# Reshaping a nanobody against a Rubroshorea leprosula ubiquitin-like domain-containing protein

A methionine projects from a loop at this binding site, its flexible, greasy side chain surrounded by residues of the starting nanobody (VHH). It belongs to the target, a ubiquitin-like domain-containing protein from Rubroshorea leprosula.

Target sequence: MENLRVVLTTRAVTRYGIASGRVSASNRHFVEEMPRIPPEQKSRPFLARHMQGRRIYHLEYKRRMVGIRPKQTITGLRRFFREHGLQPGDRITLYKEEGNEMILMGQLISPLYVIHFERVNEVAAGEDPARLQAGDDHAP

Starting nanobody: QLQLVESGGGLVQAGGSLRLSCTASGSTFAMGWFRQGPGKEREFVAYILDDGRYTYYADSVKGRFTISRDNAKNTLYLQMNSLKSEDTAVYYCAAEEDSITTDIVWGKGTRVTVSS

Here is the predicted structure of the unmutated complex.
């Protein structure tokens, strides 16, 4: 069976997100693909492997209402951000890999979640700080 | 070379509690417990990651056992409550030094006997 990598969310990281270890993930695919959060919990943990390596990160996602609109957030990213030197405007993508597995302490972990980053410098070569700040600061 | 030293095993009555400890000679990405009962294969009990927060338990011990770690002391704990005779085993501390390899380092084990 072929491995299938499904994009769950792709987001630009904000200055607030870097400081807090957070990324908004309110898109329909993320909401539909992630397991439900148990009623008595504010968040649900999951493990994600770095796409280019084997480092595993303990992440969480949470849902809460802001008025009538649900807000979903991935948290626990401070270590990932620090270890890879992410800056505002860099992009992260979370995947679910179907048909692939991760083993930790001899235990099978499935489905496998994978996290990847891309630096804004390769995509936004002409950008300056004023344009980046105008686009990034309204997300929190 | 990473070394793991278990302690805290002993004899306990069914329904009782016992706390196991394991001291590592260095930092680890993951630590956990396995056990081997008489005439049985070694089986997984629980693990905990280096953040001290992500835990995973075998179904047979969920709700009765609690794994924790103190990274300042490089020490892993297993609090075992509501013990049953089927929990009788040699308990082995195990660790993965980093998240890059799948090689498990093993301790020598500590015996737990649960009497009726």
């Amino acid at each position: 069976m072929e491995n299938l990598r499904v994009v769950l969310t792709t987001r630009a990281v904000t200055r607030y997100g870097i400081a807090s270890g957070r990324v908004s993930a309110s898109n329909r695919h993320f909401v539909e693909e992630m397991p439900r959060i148990p009623p008595e919990q504010k968040s649900r943990p999951f493990l994600a492997r770095h796409m280019q390596g084997r480092r595993i990160y303990h992440l969480e996602y949470k849902r809460r209402m802001v008025g009538i609109r649900p807000k979903q957030t991935i948290t626990g990213l401070r270590r990932f951000f620090r270890e890879h030197g992410l800056q505002p405007g860099d992009r992260i993508t979370l995947y679910k890999e179907e048909g692939n597995e991760m083993i930790l302490m001899g235990q099978l972990i499935s489905p496998l979640y994978v996290i990847h980053f891309e630096r804004v410098n390769e995509v936004a070569a002409g950008e300056d700080p004023a344009r980046l700040q105008a686009g990034d600061d309204h997300a929190p | 070379q990473l070394q793991l030293v278990e302690s805290g095993g002993g004899l306990v009555q069914a329904g009782g509690s016992l706390r196991l400890s394991c001291t590592a000679s260095g930092s680890t990405f993951a630590m956990g417990w396995f056990r081997q009962g008489p005439g049985k294969e070694r089986e997984f009990v629980a693990y905990i990651l280096d953040d001290g927060r992500y835990t995973y338990y075998a179904d047979s011990v969920k709700g009765r056992f609690t794994i924790s770690r103190d990274n300042a002391k490089n020490t892993l704990y297993l609090q075992m409550n509501s013990l049953k005779s089927e929990d009788t085993a040699v308990y082995y501390c195990a660790a993965e030094e980093d998240s890059i390899t799948t090689d498990i380092v093993w301790g020598k084990g500590t015996r737990v006997t649960v009497s009726s």

Every verdict on binding here came from a prediction, as did every structure; nothing was measured. Numbering runs sequentially along each chain and follows no antibody scheme.

In the starting model, that methionine, target M105, met binder A30, F34, Y47, E96 and I104. The binder's CDR2 loop lay against target P45, L47 and H58, while CDR3 approached target R54 and R55. Each design was made from the best one so far, called the reference, and compared with it.

## 1. E96N+S99G

E96N+S99G left the binder's predicted hold on the target far looser than the starting reference's. Both swaps were in CDR3, where E96 had rested against target M105 and hydrogen-bonded to its backbone, and S99 had touched target R55. The variant could not be placed reliably. Asparagine may have been too short, or glycine may have made the loop too flexible, but the effects could not be separated.

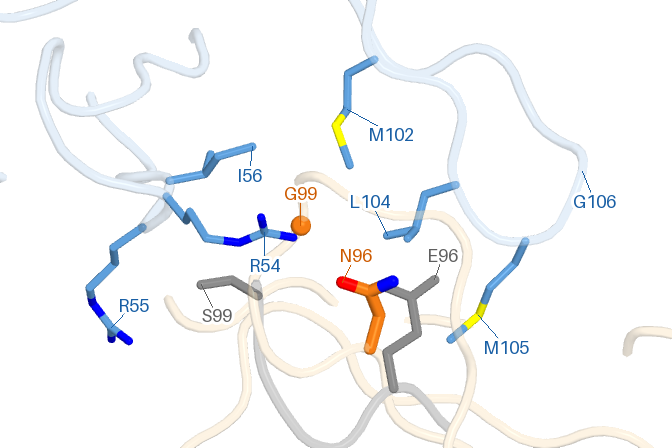
E96N+S99G near target R55, L104 and M105, with old side chains in gray, new ones in orange and target residues in blue. In every panel, a dashed line is a polar contact in that particular model; the discussion ignores those that don't recur across predictions.

## 2. Y47D+I100F

In predicted binding, the Y47D+I100F variant badly underperformed the reference. Binder Y47, on the strand entering CDR2, had covered target L104, M105 and Q107, whereas I100 in CDR3 only grazed target R54. No trustworthy arrangement emerged for the variant. Putting a carboxylate where a ring had covered nonpolar side chains seemed the likelier problem, although neither swap was tested alone.

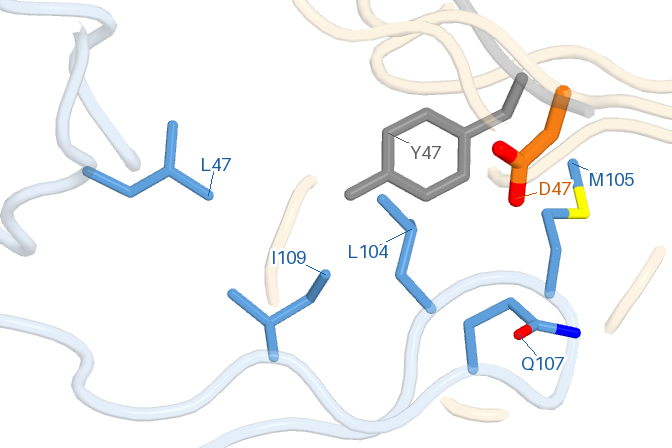
Y47D beside target L104, M105 and Q107.

## 3. E96W

Computationally, the binder carrying E96W bound very unfavorably compared with the reference. This time the glutamate that engaged target M105 was replaced on its own, and that was enough to leave the binding geometry uncertain. A rigid, bulky indole probably could not follow the slim glutamate to the target's backbone.

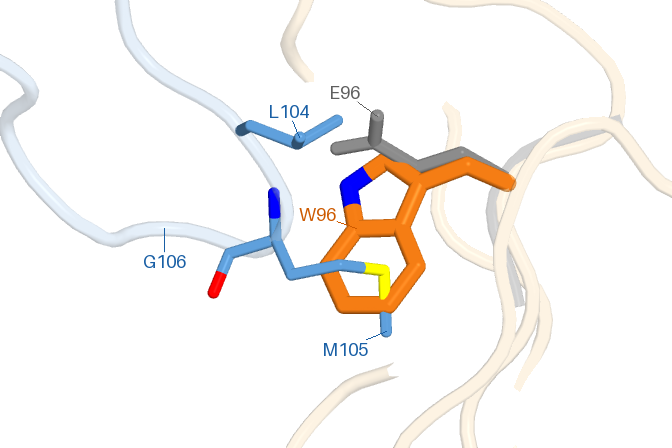
E96W laid onto the earlier design's pose, with target L104, M105 and G106.

## 4. A30V

With A30V adopted, the target was expected to be held more tightly. In CDR1, alanine had touched only target M105; valine kept that contact and also reached target L104. Its extra methyl groups plausibly filled a little spare room against this hydrophobic pair. The A30V design became the reference.

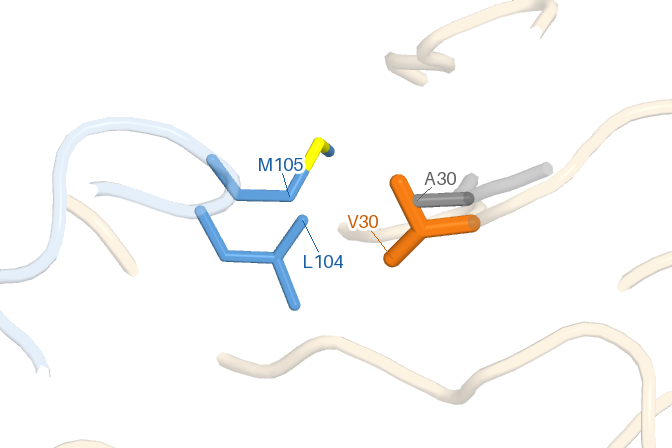
A30V next to target L104 and M105.

## 5. I100E

I100E left the modelled grip about as it was. The CDR3 isoleucine had merely brushed target R54, and glutamate instead hydrogen-bonded to the backbone of target R55. Binder S99 regained contact with R55, while V30 lost target L104. These gains and losses may have cancelled, and an exposed hydrogen bond often earns little because water competes for it. The swap was not kept.

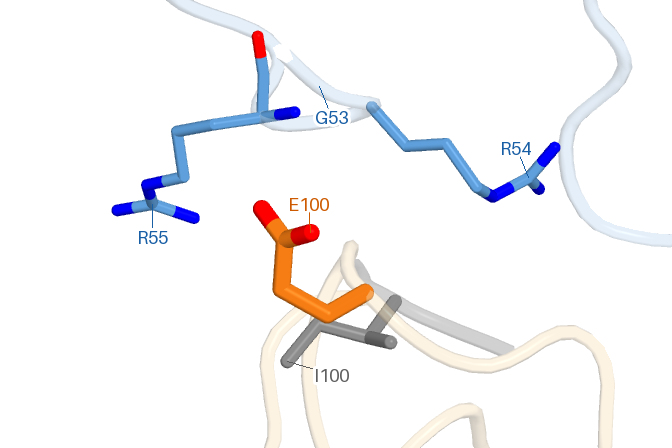
I100E alongside target G53, R54 and R55.

## 6. I104W

The I104W variant's computed binding fell far short of the reference's. Binder I104, at the end of CDR3, had been part of the hydrophobic wall around target M105. With tryptophan there, the model settled on no dependable complex. The new residue was also hydrophobic, so its size or shape was the more likely obstacle.

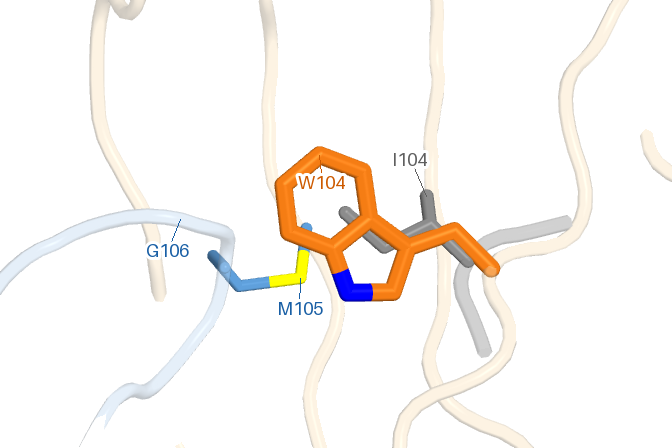
I104W superimposed on the earlier design's pose, near target M105 and G106.

## 7. E96K

In the prediction, the binder with E96K compared very poorly with the reference. Glutamate can accept a hydrogen bond from a backbone NH, as it apparently did at target M105, while lysine's charged tip can only donate. That mismatch, or the reversed charge near an arginine-rich surface, could explain the loss, though the variant's own contacts remained unresolved.

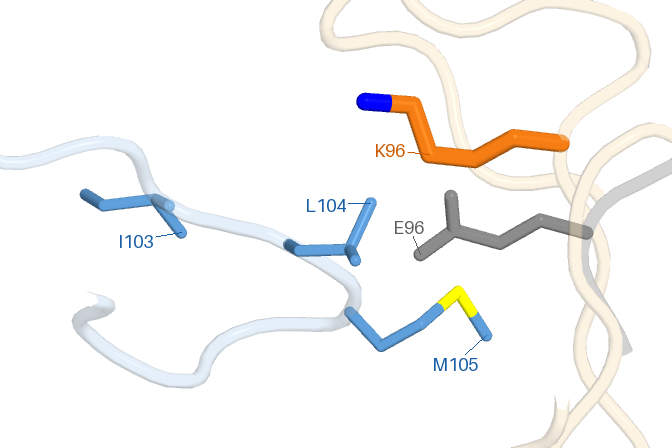
E96K with target I103, L104 and M105.

## 8. E96R

Adopting E96R was predicted to leave the target held much more weakly. Again no credible binding mode replaced the one in which E96 met target M105. Arginine is rich in hydrogen-bond donors but, like lysine, is long, positive and lacks a side-chain acceptor. Polarity alone did not seem to satisfy this position.

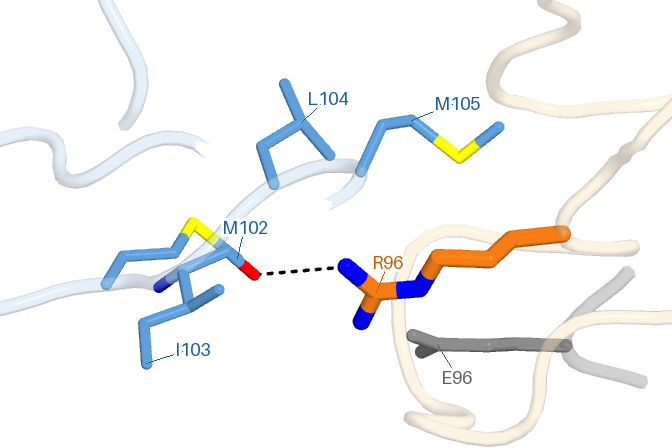
E96R beside the target stretch from M102 to M105.

## 9. V30W+Y47V

V30W+Y47V made the computed hold far looser than the reference's. Binder V30 and Y47 had both leaned on target L104 and M105, with Y47 also reaching Q107. The variant's placement was too uncertain to read contacts from. Tryptophan may have crowded one side while valine left a gap on the other, but either swap could have been responsible.

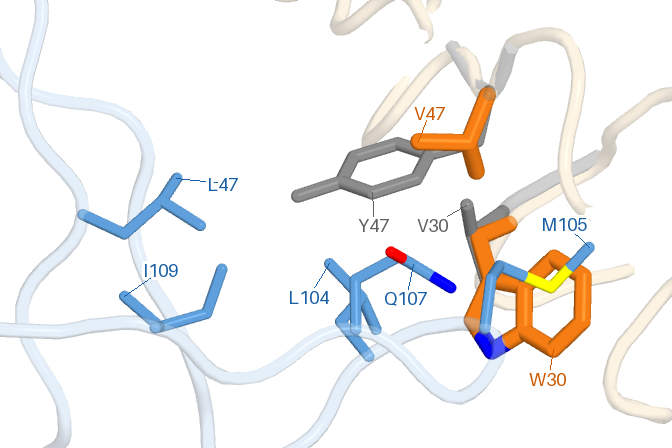
V30W+Y47V laid over the earlier design's pose, with target L104, M105 and Q107.

## 10. Y54F+E96D

The Y54F+E96D variant trailed the reference in predicted binding. In CDR2, phenylalanine kept the tyrosine's contacts with target L47 and H58 but lost P45. At binder position 96, aspartate made no lasting contact, giving up both the packing and the backbone bond at target M105. Since aspartate keeps the charge and is one methylene shorter, this suggested that reach mattered, though Y54F may have shared the cost.

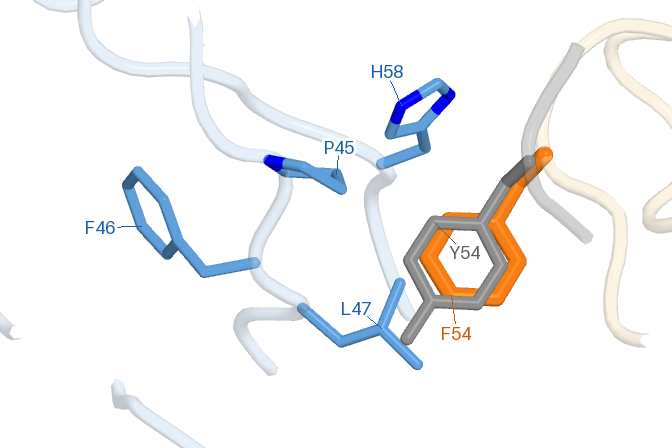
Y54F among target P45, F46, L47 and H58.

## 11. Y56S

As modelled, the binder carrying Y56S bound less favorably than the reference. The tyrosine, on the strand leaving CDR2, had lain against target Q107, and serine found no stable partner. Both residues carry a hydroxyl, so the ring's surface and length were probably what counted.

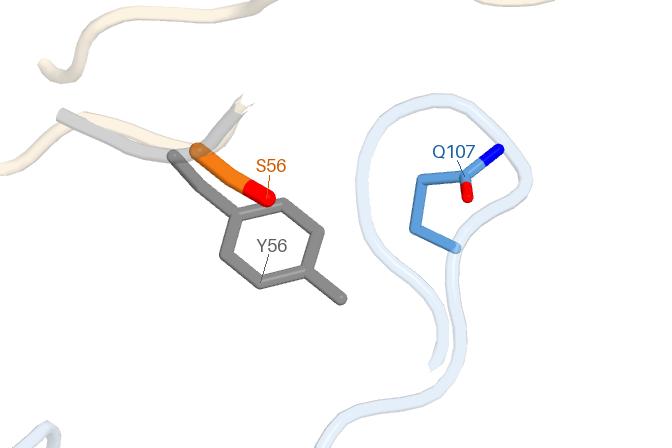
Y56S and target Q107.

## 12. D51L

With D51L in place, a much weaker hold on the target was predicted. This CDR2 aspartate had sat against target H58 and hydrogen-bonded to it. Leucine, whose side chain cannot form that bond, touched target R79 instead, and binder V30 lost target L104. A change that far away suggested that D51 helped set the seating of the whole nanobody. The reference still carried only A30V.

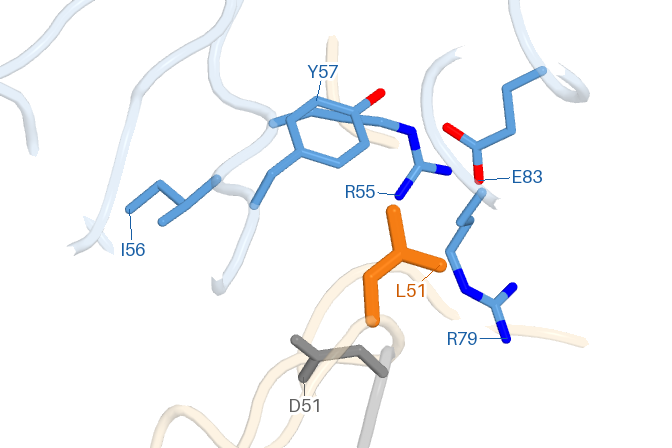
D51L with the old binder laid onto the new pose, near target R55, I56, Y57, R79 and E83.

## 13. F29M

F29M tightened the predicted hold relative to the reference. The CDR1 phenylalanine had contacted target I56 and L104; methionine kept I56 and traded L104 for R55. A flexible chain may have fitted along the arginine's aliphatic stem better than a rigid ring, although the exchange of contacts did not by itself explain the gain. F29M joined A30V in the reference.

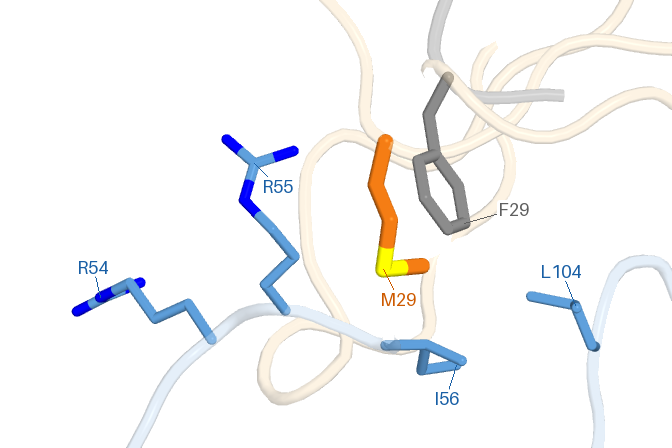
F29M amid target R54, R55, I56 and L104.

## 14. E96Q+S99I

The E96Q+S99I variant outperformed the reference in computed binding. Where E96 had bonded to the backbone of target M105, Q96 bonded to the backbones of I103 and M105, and its packing shifted from M105 to L104. Glutamine has glutamate's reach, but its amide both donates and accepts, which suits an exposed stretch of backbone.

In the reference, S99 had by now been hydrogen-bonding to the backbone of target R54 and touching I56. Isoleucine gave up the side-chain bond and the I56 contact, kept the bond between main chains, and nestled against target R49, R54 and M102. Binder L49 also picked up target I56. Neither swap could be credited alone, and both were carried forward.

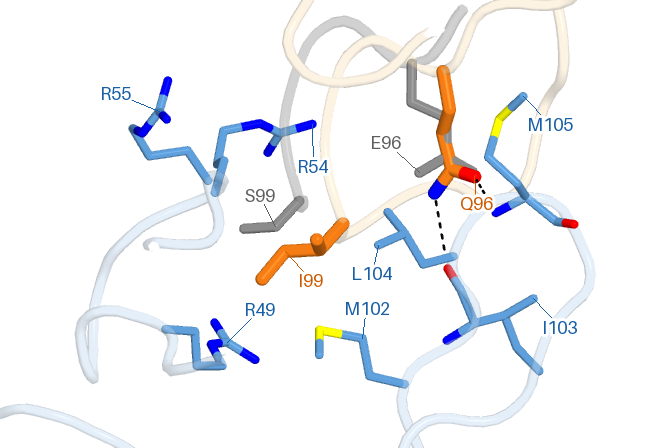
E96Q+S99I with target R49, R54 and M102 through M105.

## 15. I99Y

By computation, the binder bearing I99Y bound unfavorably next to the new reference. Tyrosine kept the contacts with target R49, R54 and M102, added R55 and I56, and hydrogen-bonded to R49 and the G53 backbone. However, the main-chain bond to R54 disappeared, binder M29 lost target R55, and binder L49 lost target I56. The larger ring seemed to win its contacts by displacing its neighbours, and I99 stayed.

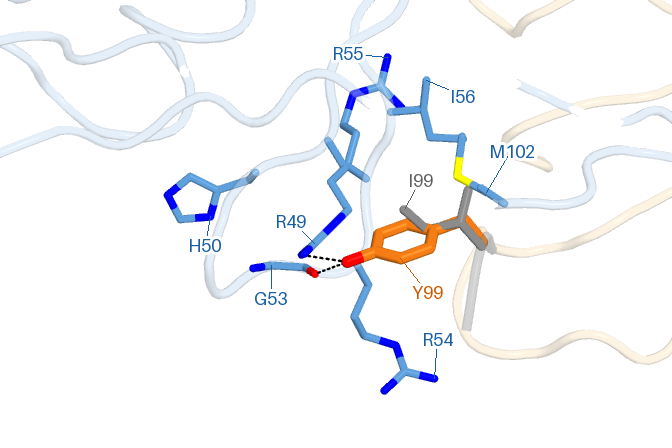
I99Y surrounded by target R49, G53, R54, R55, I56 and M102.

## 16. L49V+R53N

Taking up L49V+R53N was expected to weaken the hold on the target. In CDR2, valine kept the leucine's contact with target I56 and added L47, while asparagine only skimmed target H58, against which binder R53 had rested. Reduced cover over H58 was a plausible cause, but the valine could not be cleared. Neither swap was retained.

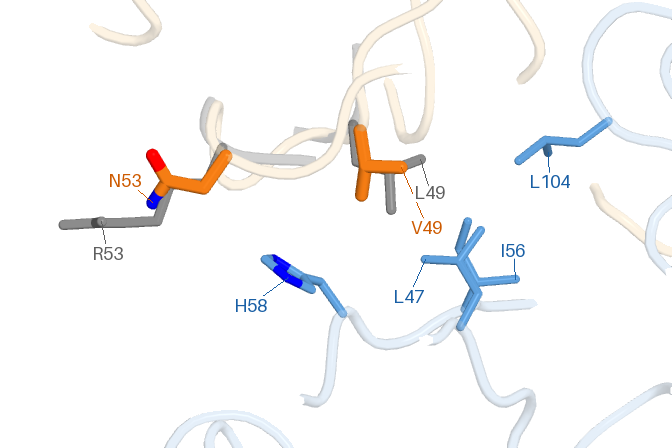
L49V+R53N near target L47, I56, H58 and L104.

## 17. T101D

T101D left the predicted hold essentially unchanged. Threonine and aspartate alike made only glancing contact with target R54 from this CDR3 position. A negative charge near an arginine can look attractive, but no salt bridge formed, perhaps because the residue sat too far out. The reference stayed as it was.

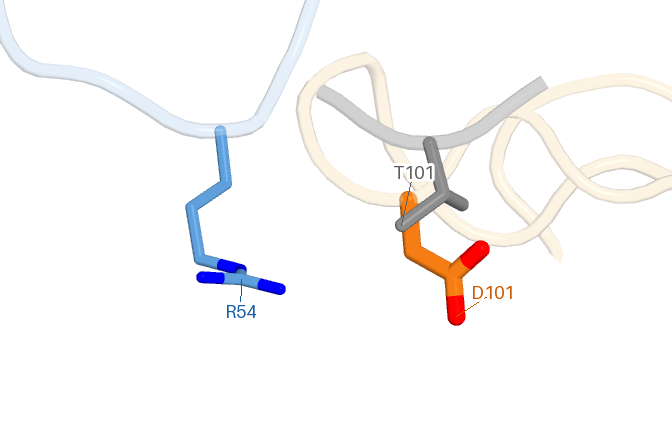
T101D beside target R54.

## What this target wants from a binder

The best design carried F29M+A30V+E96Q+S99I. It was predicted to bind far better than the starting nanobody, and its interface was modelled with confidence.

Final sequence: QLQLVESGGGLVQAGGSLRLSCTASGSTMVMGWFRQGPGKEREFVAYILDDGRYTYYADSVKGRFTISRDNAKNTLYLQMNSLKSEDTAVYYCAAQEDIITTDIVWGKGTRVTVSS

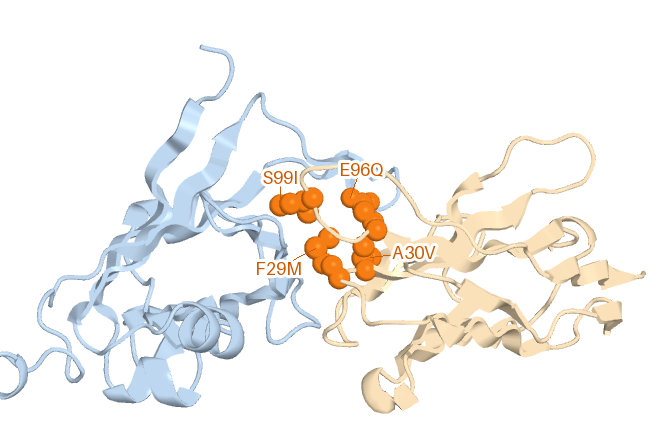
The whole final complex, with the target in pale blue, the binder in pale orange and side chains that differ from the start as orange spheres.

The predictions favored a snug hydrophobic cradle around target L104 and M105, built from binder V30, F34, Y47 and I104, with aromatic F44, Y47 and Y56 against target Q107. Modest growth to valine helped at position 30, as did a flexible methionine at 29. Position 96 appeared to need a slim side chain of glutamate's or glutamine's length that could accept a hydrogen bond from the target's backbone.

Around target H58, the favored binder kept a hydrogen-bonding D51, supported by R53 and Y54. The target's arginines were met in complementary ways: binder D50 formed salt bridges with R55 and R79, and binder D98 with R54, while binder I99 offered nonpolar surface to target R49, R54 and M102 and preserved the main-chain bond to R54.

The models disfavored tryptophan or a positive charge at binder position 96, tryptophan at 104, leucine at 51, serine at 56 and tyrosine at 99. Designs that shortened residue 96 or removed the Y47 ring also lost ground, though always alongside another swap. Acidic residues at the peripheral positions 100 and 101 brought no clear predicted gain.